Replacements in a minibinder against a bacterial PqqD family protein

Target sequence: MTPHDTLELSDDGFLFDHRRGASYVLNPTGVLLLKWMNQGLSQADVIHRMVETWAIDAQRASRDLAGFVQRLDNQRLLGGREN

Starting binder, 67 residues: MKNPYKRLYRIDSDSPENYEKSSEEYKNWEKFAKLALEILKERKPKTLEEWREALKEFKKLRREIFR

Predicted starting complex, target first:
Amino acid sequence: MTPHDTLELSDDGFLFDHRRGASYVLNPTGVLLLKWMNQGLSQADVIHRMVETWAIDAQRASRDLAGFVQRLDNQRLLGGREN
Amino acid sequence: MKNPYKRLYRIDSDSPENYEKSSEEYKNWEKFAKLALEILKERKPKTLEEWREALKEFKKLRREIFR
Repeated sequence: MTPHDTLELSDDGFLFDHRRGASYVLNPTGVLLLKWMNQGLSQADVIHRMVETWAIDAQRASRDLAGFVQRLDNQRLLGGREN
Repeated sequence: MKNPYKRLYRIDSDSPENYEKSSEEYKNWEKFAKLALEILKERKPKTLEEWREALKEFKKLRREIFR
């Protein structure tokens, strides 16, 4: 799953969805997760980055990423879902 | 081991983030997020340009809270 291409992310942790005119605030962790997803990293690659960056185990990283992705999906911020 | 990561994100709509609150960094980010959401509620940016205008206020707010 990838973030929708109408999203604009600032370094300060703000996200704007051009399509809907909606704004969001992300914490520093969320900003990094979204940047990695925007780079086209696979889910597994993002999990590896989380493990390396924060010294957490892969199972926790997987749960945290799934939760983040779920929140993005709940806000309809992911691409057309067929991708 | 590096600093334990602190994770928080907020969504402007009805989906507040579920996050454990355990540090001063988190409290500062929560304060920043709360005030930033007030700015968004007042400005109600609907275009990218309007949003970027609001970012100027967010940048100042971030500096004041996080130094």

The target site includes strand residues Phe14 to Phe16 and Gly21 to Leu26, with helical residues such as Pro28, Thr29 and Phe68. All structures and outcomes here are computed, and none is measured in a laboratory. Each variant is compared with the template, the best design so far. Residues belong to the binder unless assigned to the target.

1. The starting binder has no reliable pose, so its contacts are unknown. Assume Arg7Tyr and Tyr9Met were introduced. Is binding predicted to drop? Prediction: No, it stays about level. The pose remains unresolved, and the template stands.

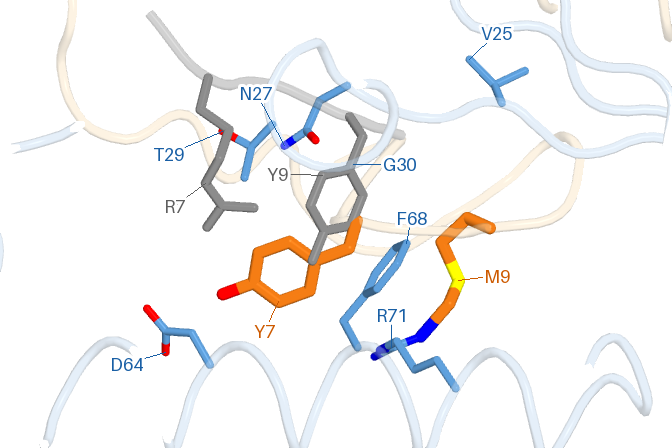
Arg7Tyr and Tyr9Met near target Val25, Asn27 and Phe68, with old side chains gray, new ones orange and target residues blue. The close-ups each come from a single predicted structure, whose polar contacts are dashed; a bond that most other predictions lack is treated as absent in the text.

2. If we make Tyr5Phe and Trp29Gln, again without known contacts, do we lose affinity? Prediction: No, it is roughly kept. There is still no dependable pose, and the template stays.

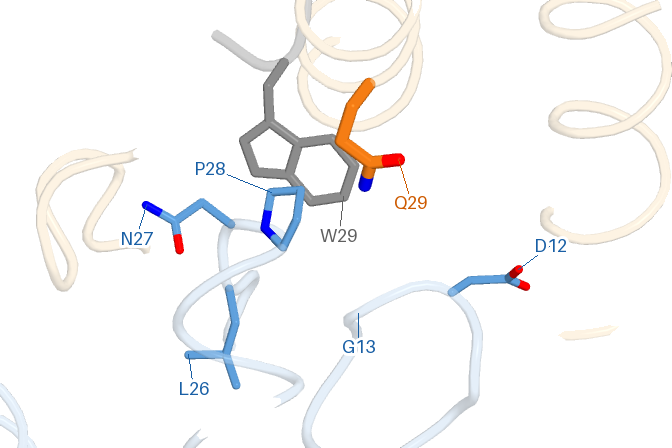
Trp29Gln near target Leu26, Asn27 and Pro28.

3. How do Asn3Lys and Ser13Ala, two loop replacements in this unplaced binder, change binding? Prediction: They boost it, giving a new template. A pose emerges with Ala13 against target Thr29, while Lys3 finds no lasting partner. The methyl group may suit that spot, though neither replacement is tested alone.

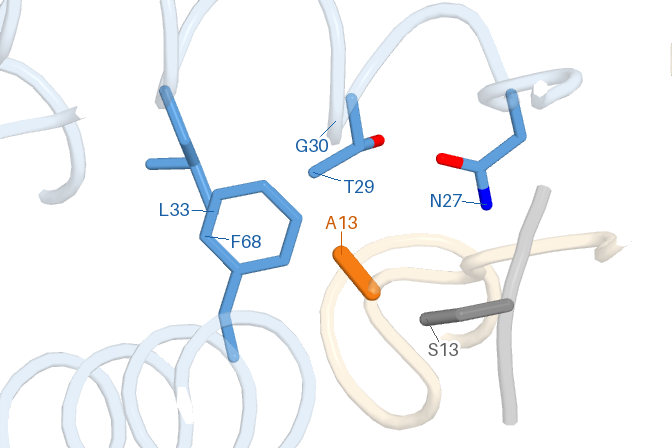
Ser13Ala near target Asn27, Thr29 and Phe68.

4. Tyr9 rests on target Tyr24 and Gln75 and hydrogen bonds, backbone to backbone, with target Val25; Glu38 has no stable contact. Is binding preserved, improved or reduced following Tyr9Glu and Glu38Lys? Prediction: Greatly reduced. The pose dissolves, perhaps because glutamate replaces the ring's packing poorly.

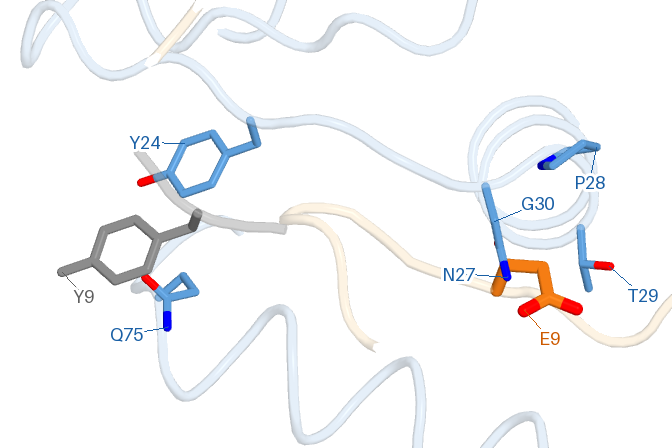
Tyr9Glu near target Tyr24 and Gln75.

5. Beside Tyr9, Arg10 grazes target Val25. Do Tyr9Ile and Arg10His weaken or strengthen binding? Prediction: They weaken it. No reliable pose remains, so contacts cannot show which replacement is responsible.

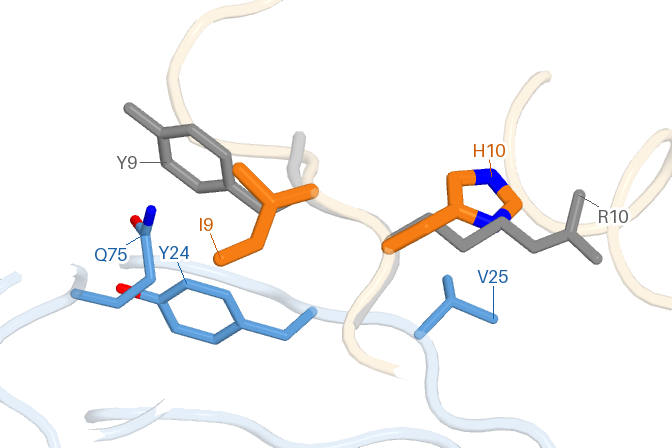
Tyr9Ile and Arg10His near target Tyr24, Val25 and Gln75.

6. Trp29 lies against target Leu26, Asn27 and Pro28, Lys46 brushes target Phe16 and Gly21, Arg62 forms a salt bridge with target Asp12, and Tyr5 has no regular partner. In what direction, if any, would Tyr5Phe, Trp29Thr, Lys46Tyr and Arg62Lys move binding? Prediction: Upward, and all four enter the template. Thr29 touches only target Pro28, and the other three behave as before. Ile11, Ser15 and Asn18 gain hydrogen bonds to target Asn27, Thr29 and Trp54, respectively, suggesting a better seated loop.

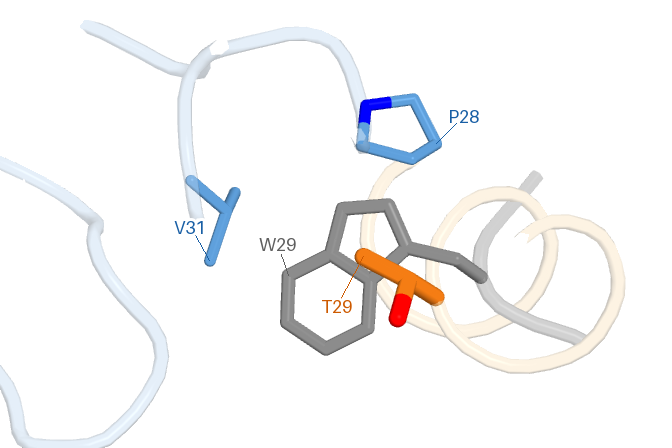
Trp29Thr near target Pro28 and Val31.

7. Tyr9 now contacts target Ala22 and Tyr24 and pairs with the backbone of target Ser23 and Val25; Tyr46 skims target Phe16 and Gly21. Assume Tyr9Gln and Tyr46His were introduced. Is binding predicted to drop? Prediction: Yes, sharply. The pose is lost, possibly because the strand pairing is disturbed.

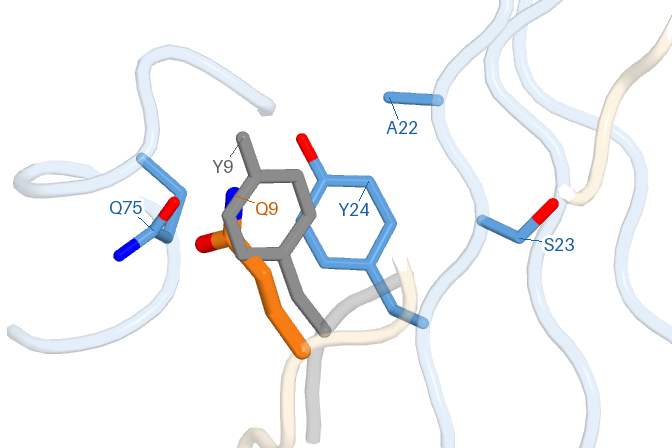
Tyr9Gln near target Ala22, Ser23 and Tyr24.

8. Thr29 sits against target Pro28. If we make Thr29Gln, do we lose affinity? Prediction: No, we gain it, and the template takes Gln29. The contact is unchanged and offers no explanation, although glutamine generally suits a helix better than threonine does.

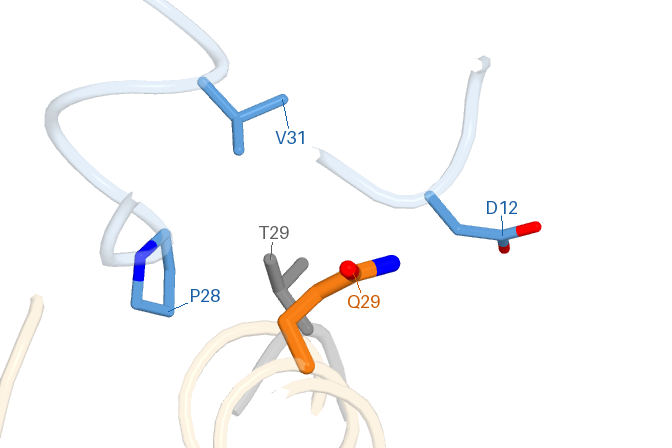
Thr29Gln near target Pro28 and Val31.

9. Ala13 nestles against target Thr29 and Phe68, its backbone hydrogen bonded to target Asn27. How does Ala13Ser change binding? Prediction: It erodes it severely. Serine keeps those contacts, but Tyr19 leaves target Pro28 and Thr29. A hydroxyl is probably costly to bury beside the target's aromatic ring.

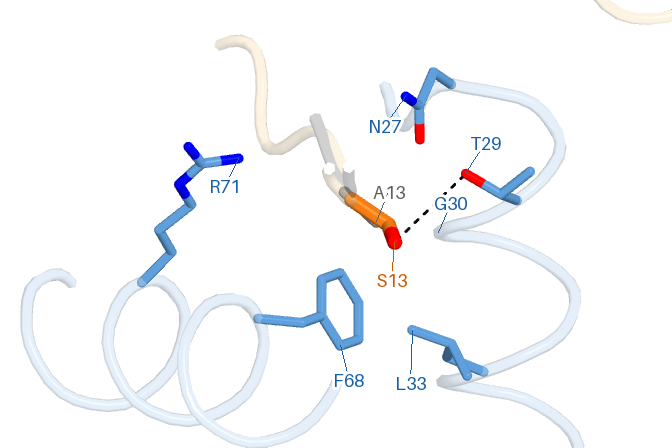
Ala13Ser near target Asn27, Thr29 and Phe68.

10. Leu40 leans on target Ser23. Is binding preserved, improved or reduced following Leu40His? Prediction: Greatly reduced. His40 meets target Phe14 instead, and Leu48 loses target Glu8. A polar ring likely fits this largely hydrophobic patch poorly.

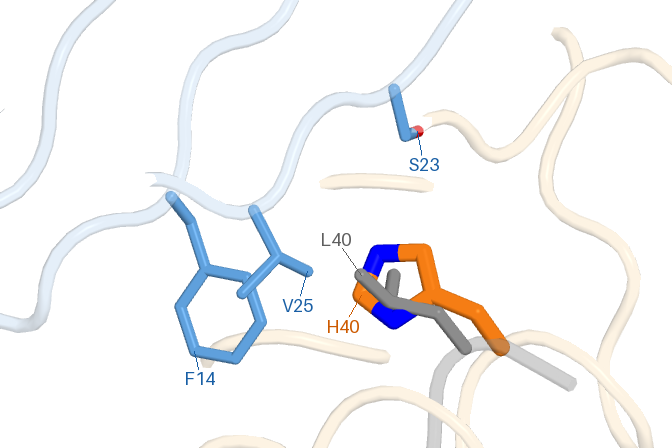
Leu40His near target Phe14, Ser23 and Val25.

11. Arg10 touches target Val25 and hydrogen bonds to its backbone, Gln29 contacts target Pro28, Tyr46 skims target Phe16 and Gly21, and Leu48 meets target Glu8 and Phe16. Do Arg10Leu, Gln29Asp, Tyr46Asn and Leu48Phe weaken or strengthen binding? Prediction: They weaken it. Leu10 reaches target Tyr24, Leu26, Arg71 and Leu72, and Phe48 adds target His18. However, the pose shifts and Arg7 releases target Gly21 and Ser23, which may outweigh the added packing.

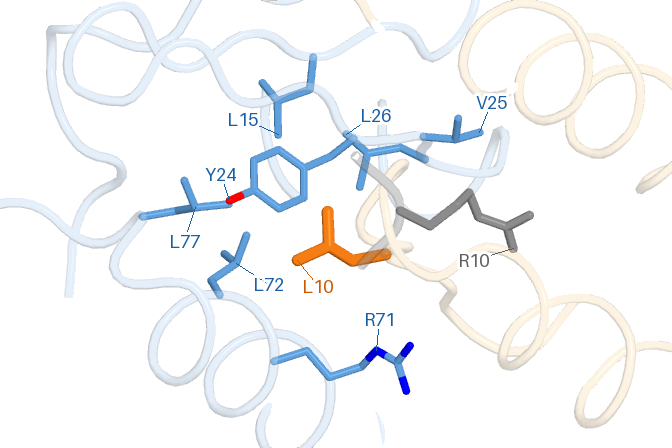
Arg10Leu near target Tyr24, Leu26 and Leu72.

12. Arg7 lies along target Gly21 and Ala22, hydrogen bonding to the backbone of target Gly21 and Ser23; Arg52 forms a salt bridge with target Glu8. In what direction, if any, would Arg7Lys and Arg52Lys move binding? Prediction: Downward. Lys7 only brushes target Ser23, and the salt bridge disappears. Charge is conserved, so arginine's reach and broad hydrogen bonding group may matter.

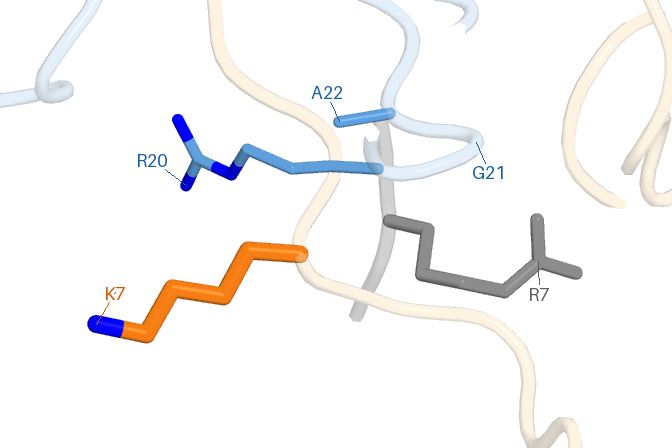
Arg7Lys near target Arg20, Gly21 and Ala22.

13. Return to Ala13, beside target Asn27, Thr29 and Phe68. Assume Ala13Trp were introduced. Is binding predicted to drop? Prediction: Yes. Tryptophan adds contacts with target Leu33 and Asp64, but positions 12 and 13 lose hydrogen bonds to target Asn27, and Tyr9 loses one to target Ser23. Its bulk seems to displace the backbone.

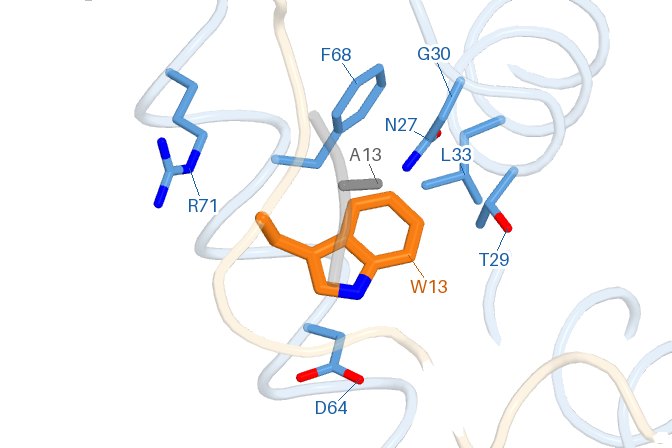
Ala13Trp near target Thr29, Leu33, Asp64 and Phe68.

14. Tyr9 pairs with the target strand, Asp12 hydrogen bonds to target Asn27 and Arg71, Leu37 touches target Val25, and Phe58 covers target Asp12 and Phe14. If we make Tyr9Val, Asp12Trp, Leu37Phe and Phe58Arg, do we lose affinity? Prediction: Yes, it falls steeply. No dependable pose survives, and no single replacement can be blamed.

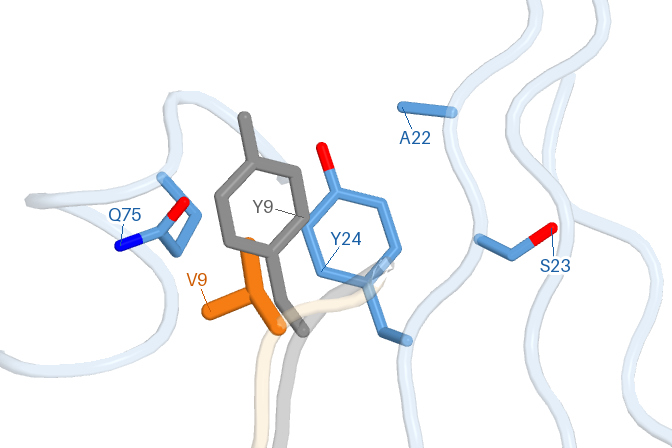
Tyr9Val near target Ala22, Ser23 and Tyr24.

15. Tyr9 contacts target Ala22 through Val25, and Leu40 touches target Ser23. How do Tyr9Arg and Leu40Ala change binding? Prediction: They erode it severely. Arg9 keeps the backbone pairing and target Tyr24, but Ala40 loses contact and Arg7 releases target Gly21 and Ser23. Alanine may be too short to fill leucine's place.

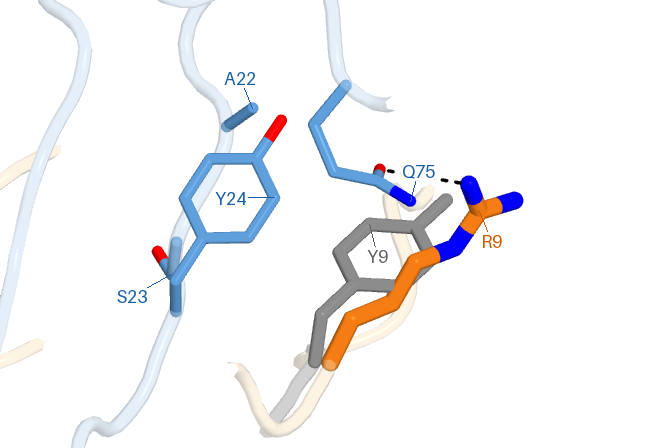
Tyr9Arg near target Ser23, Tyr24 and Gln75.

16. Leu8 and Leu40 touch target Ser23, while Tyr26 and Gln29 touch target Pro28. Is binding preserved, improved or reduced following Leu8Asp, Tyr26Gln, Gln29Ser and Leu40Phe? Prediction: Reduced. Phe40 spreads across target Phe14, Ser23 and Val25, and Asp8 hydrogen bonds to target Gln75. Yet packing on target Pro28 thins and Arg7 again lets go, plausibly costing more than is gained.

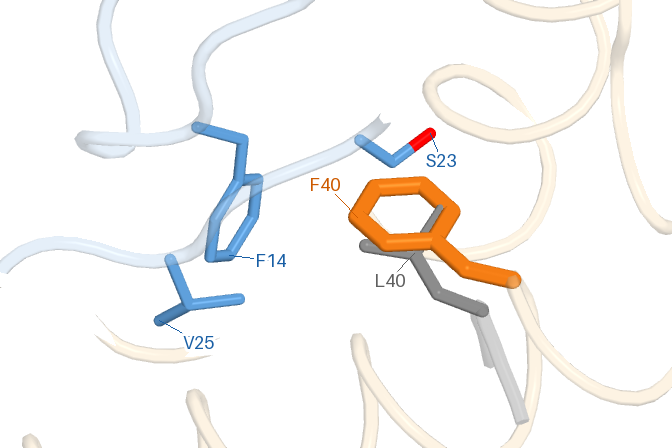
Leu40Phe near target Phe14, Ser23 and Val25.

17. Phe58 covers target Asp12 and Phe14. Does Phe58Ala weaken or strengthen binding? Prediction: Neither; it is about steady, and the template stays. Ala58 loses both contacts, but Phe32 picks them up, apparently compensating.

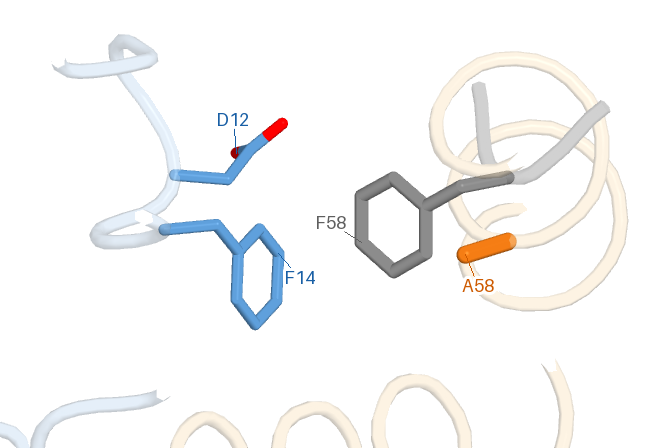
Phe58Ala near target Asp12 and Phe14.

18. Tyr9 still rests on target Ala22 and Tyr24, and Phe58 on target Asp12 and Phe14. In what direction, if any, would Tyr9Lys and Phe58Tyr move binding? Prediction: Upward, and both are kept. Lys9 preserves the backbone pairing and lies against target Tyr24 and Gln75, while Tyr58 retains both partners. Ser15 and Glu17 gain contacts with target Thr29 as Asn18 and Tyr19 lose some. Lysine's long hydrocarbon stem may stand in for the ring, but neither replacement is isolated.

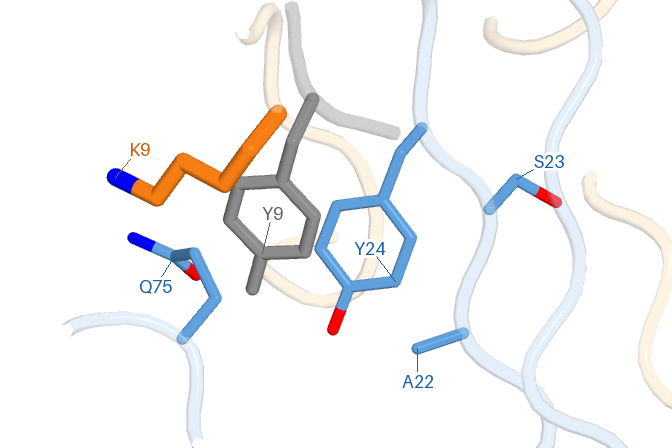
Tyr9Lys near target Ser23, Tyr24 and Gln75.

This variant is the best overall, with a confidently modelled interface and far better predicted binding than the start. It carries Asn3Lys, Tyr5Phe, Tyr9Lys, Ser13Ala, Trp29Gln, Lys46Tyr, Phe58Tyr and Arg62Lys.

Final binder: MKKPFKRLKRIDADSPENYEKSSEEYKNQEKFAKLALEILKERKPYTLEEWREALKEYKKLKREIFR

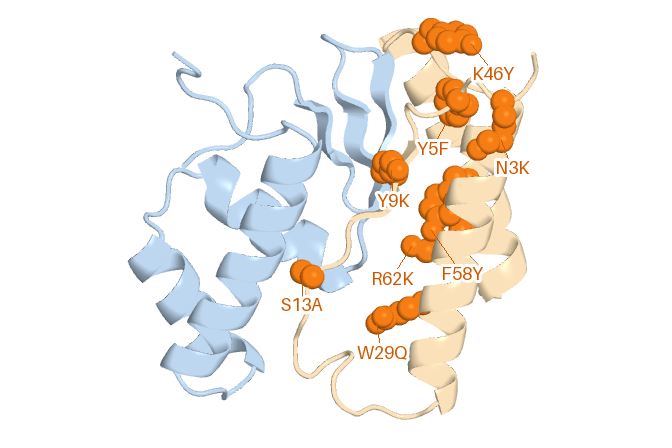
The final complex, with the target pale blue, the binder pale orange and side chains that differ from the start as orange spheres.

What does this target want? The predictions favor a binder whose positions 7, 9 and 11 pair with the backbone of target Ser23 and Val25. The best designs hold arginine at 7 and tyrosine or lysine at 9, with Ile11 finally packed against target Tyr24, Phe68 and Leu72. Position 13 does best with small, nonpolar alanine, and position 29 prefers glutamine to threonine.

On the helices, the predictions favor hydrophobic Leu40 near target Phe14 and Ser23, while the ring at 58 appears dispensable. Trp51 and Leu55 also cover target Phe14, and Arg52, Lys59 and Lys62 form salt bridges with target Glu8 and Asp12, though none of these five is tested alone. The models argue against polarity or bulk at 13, histidine at 40, and extra packing that comes at the expense of backbone hydrogen bonds.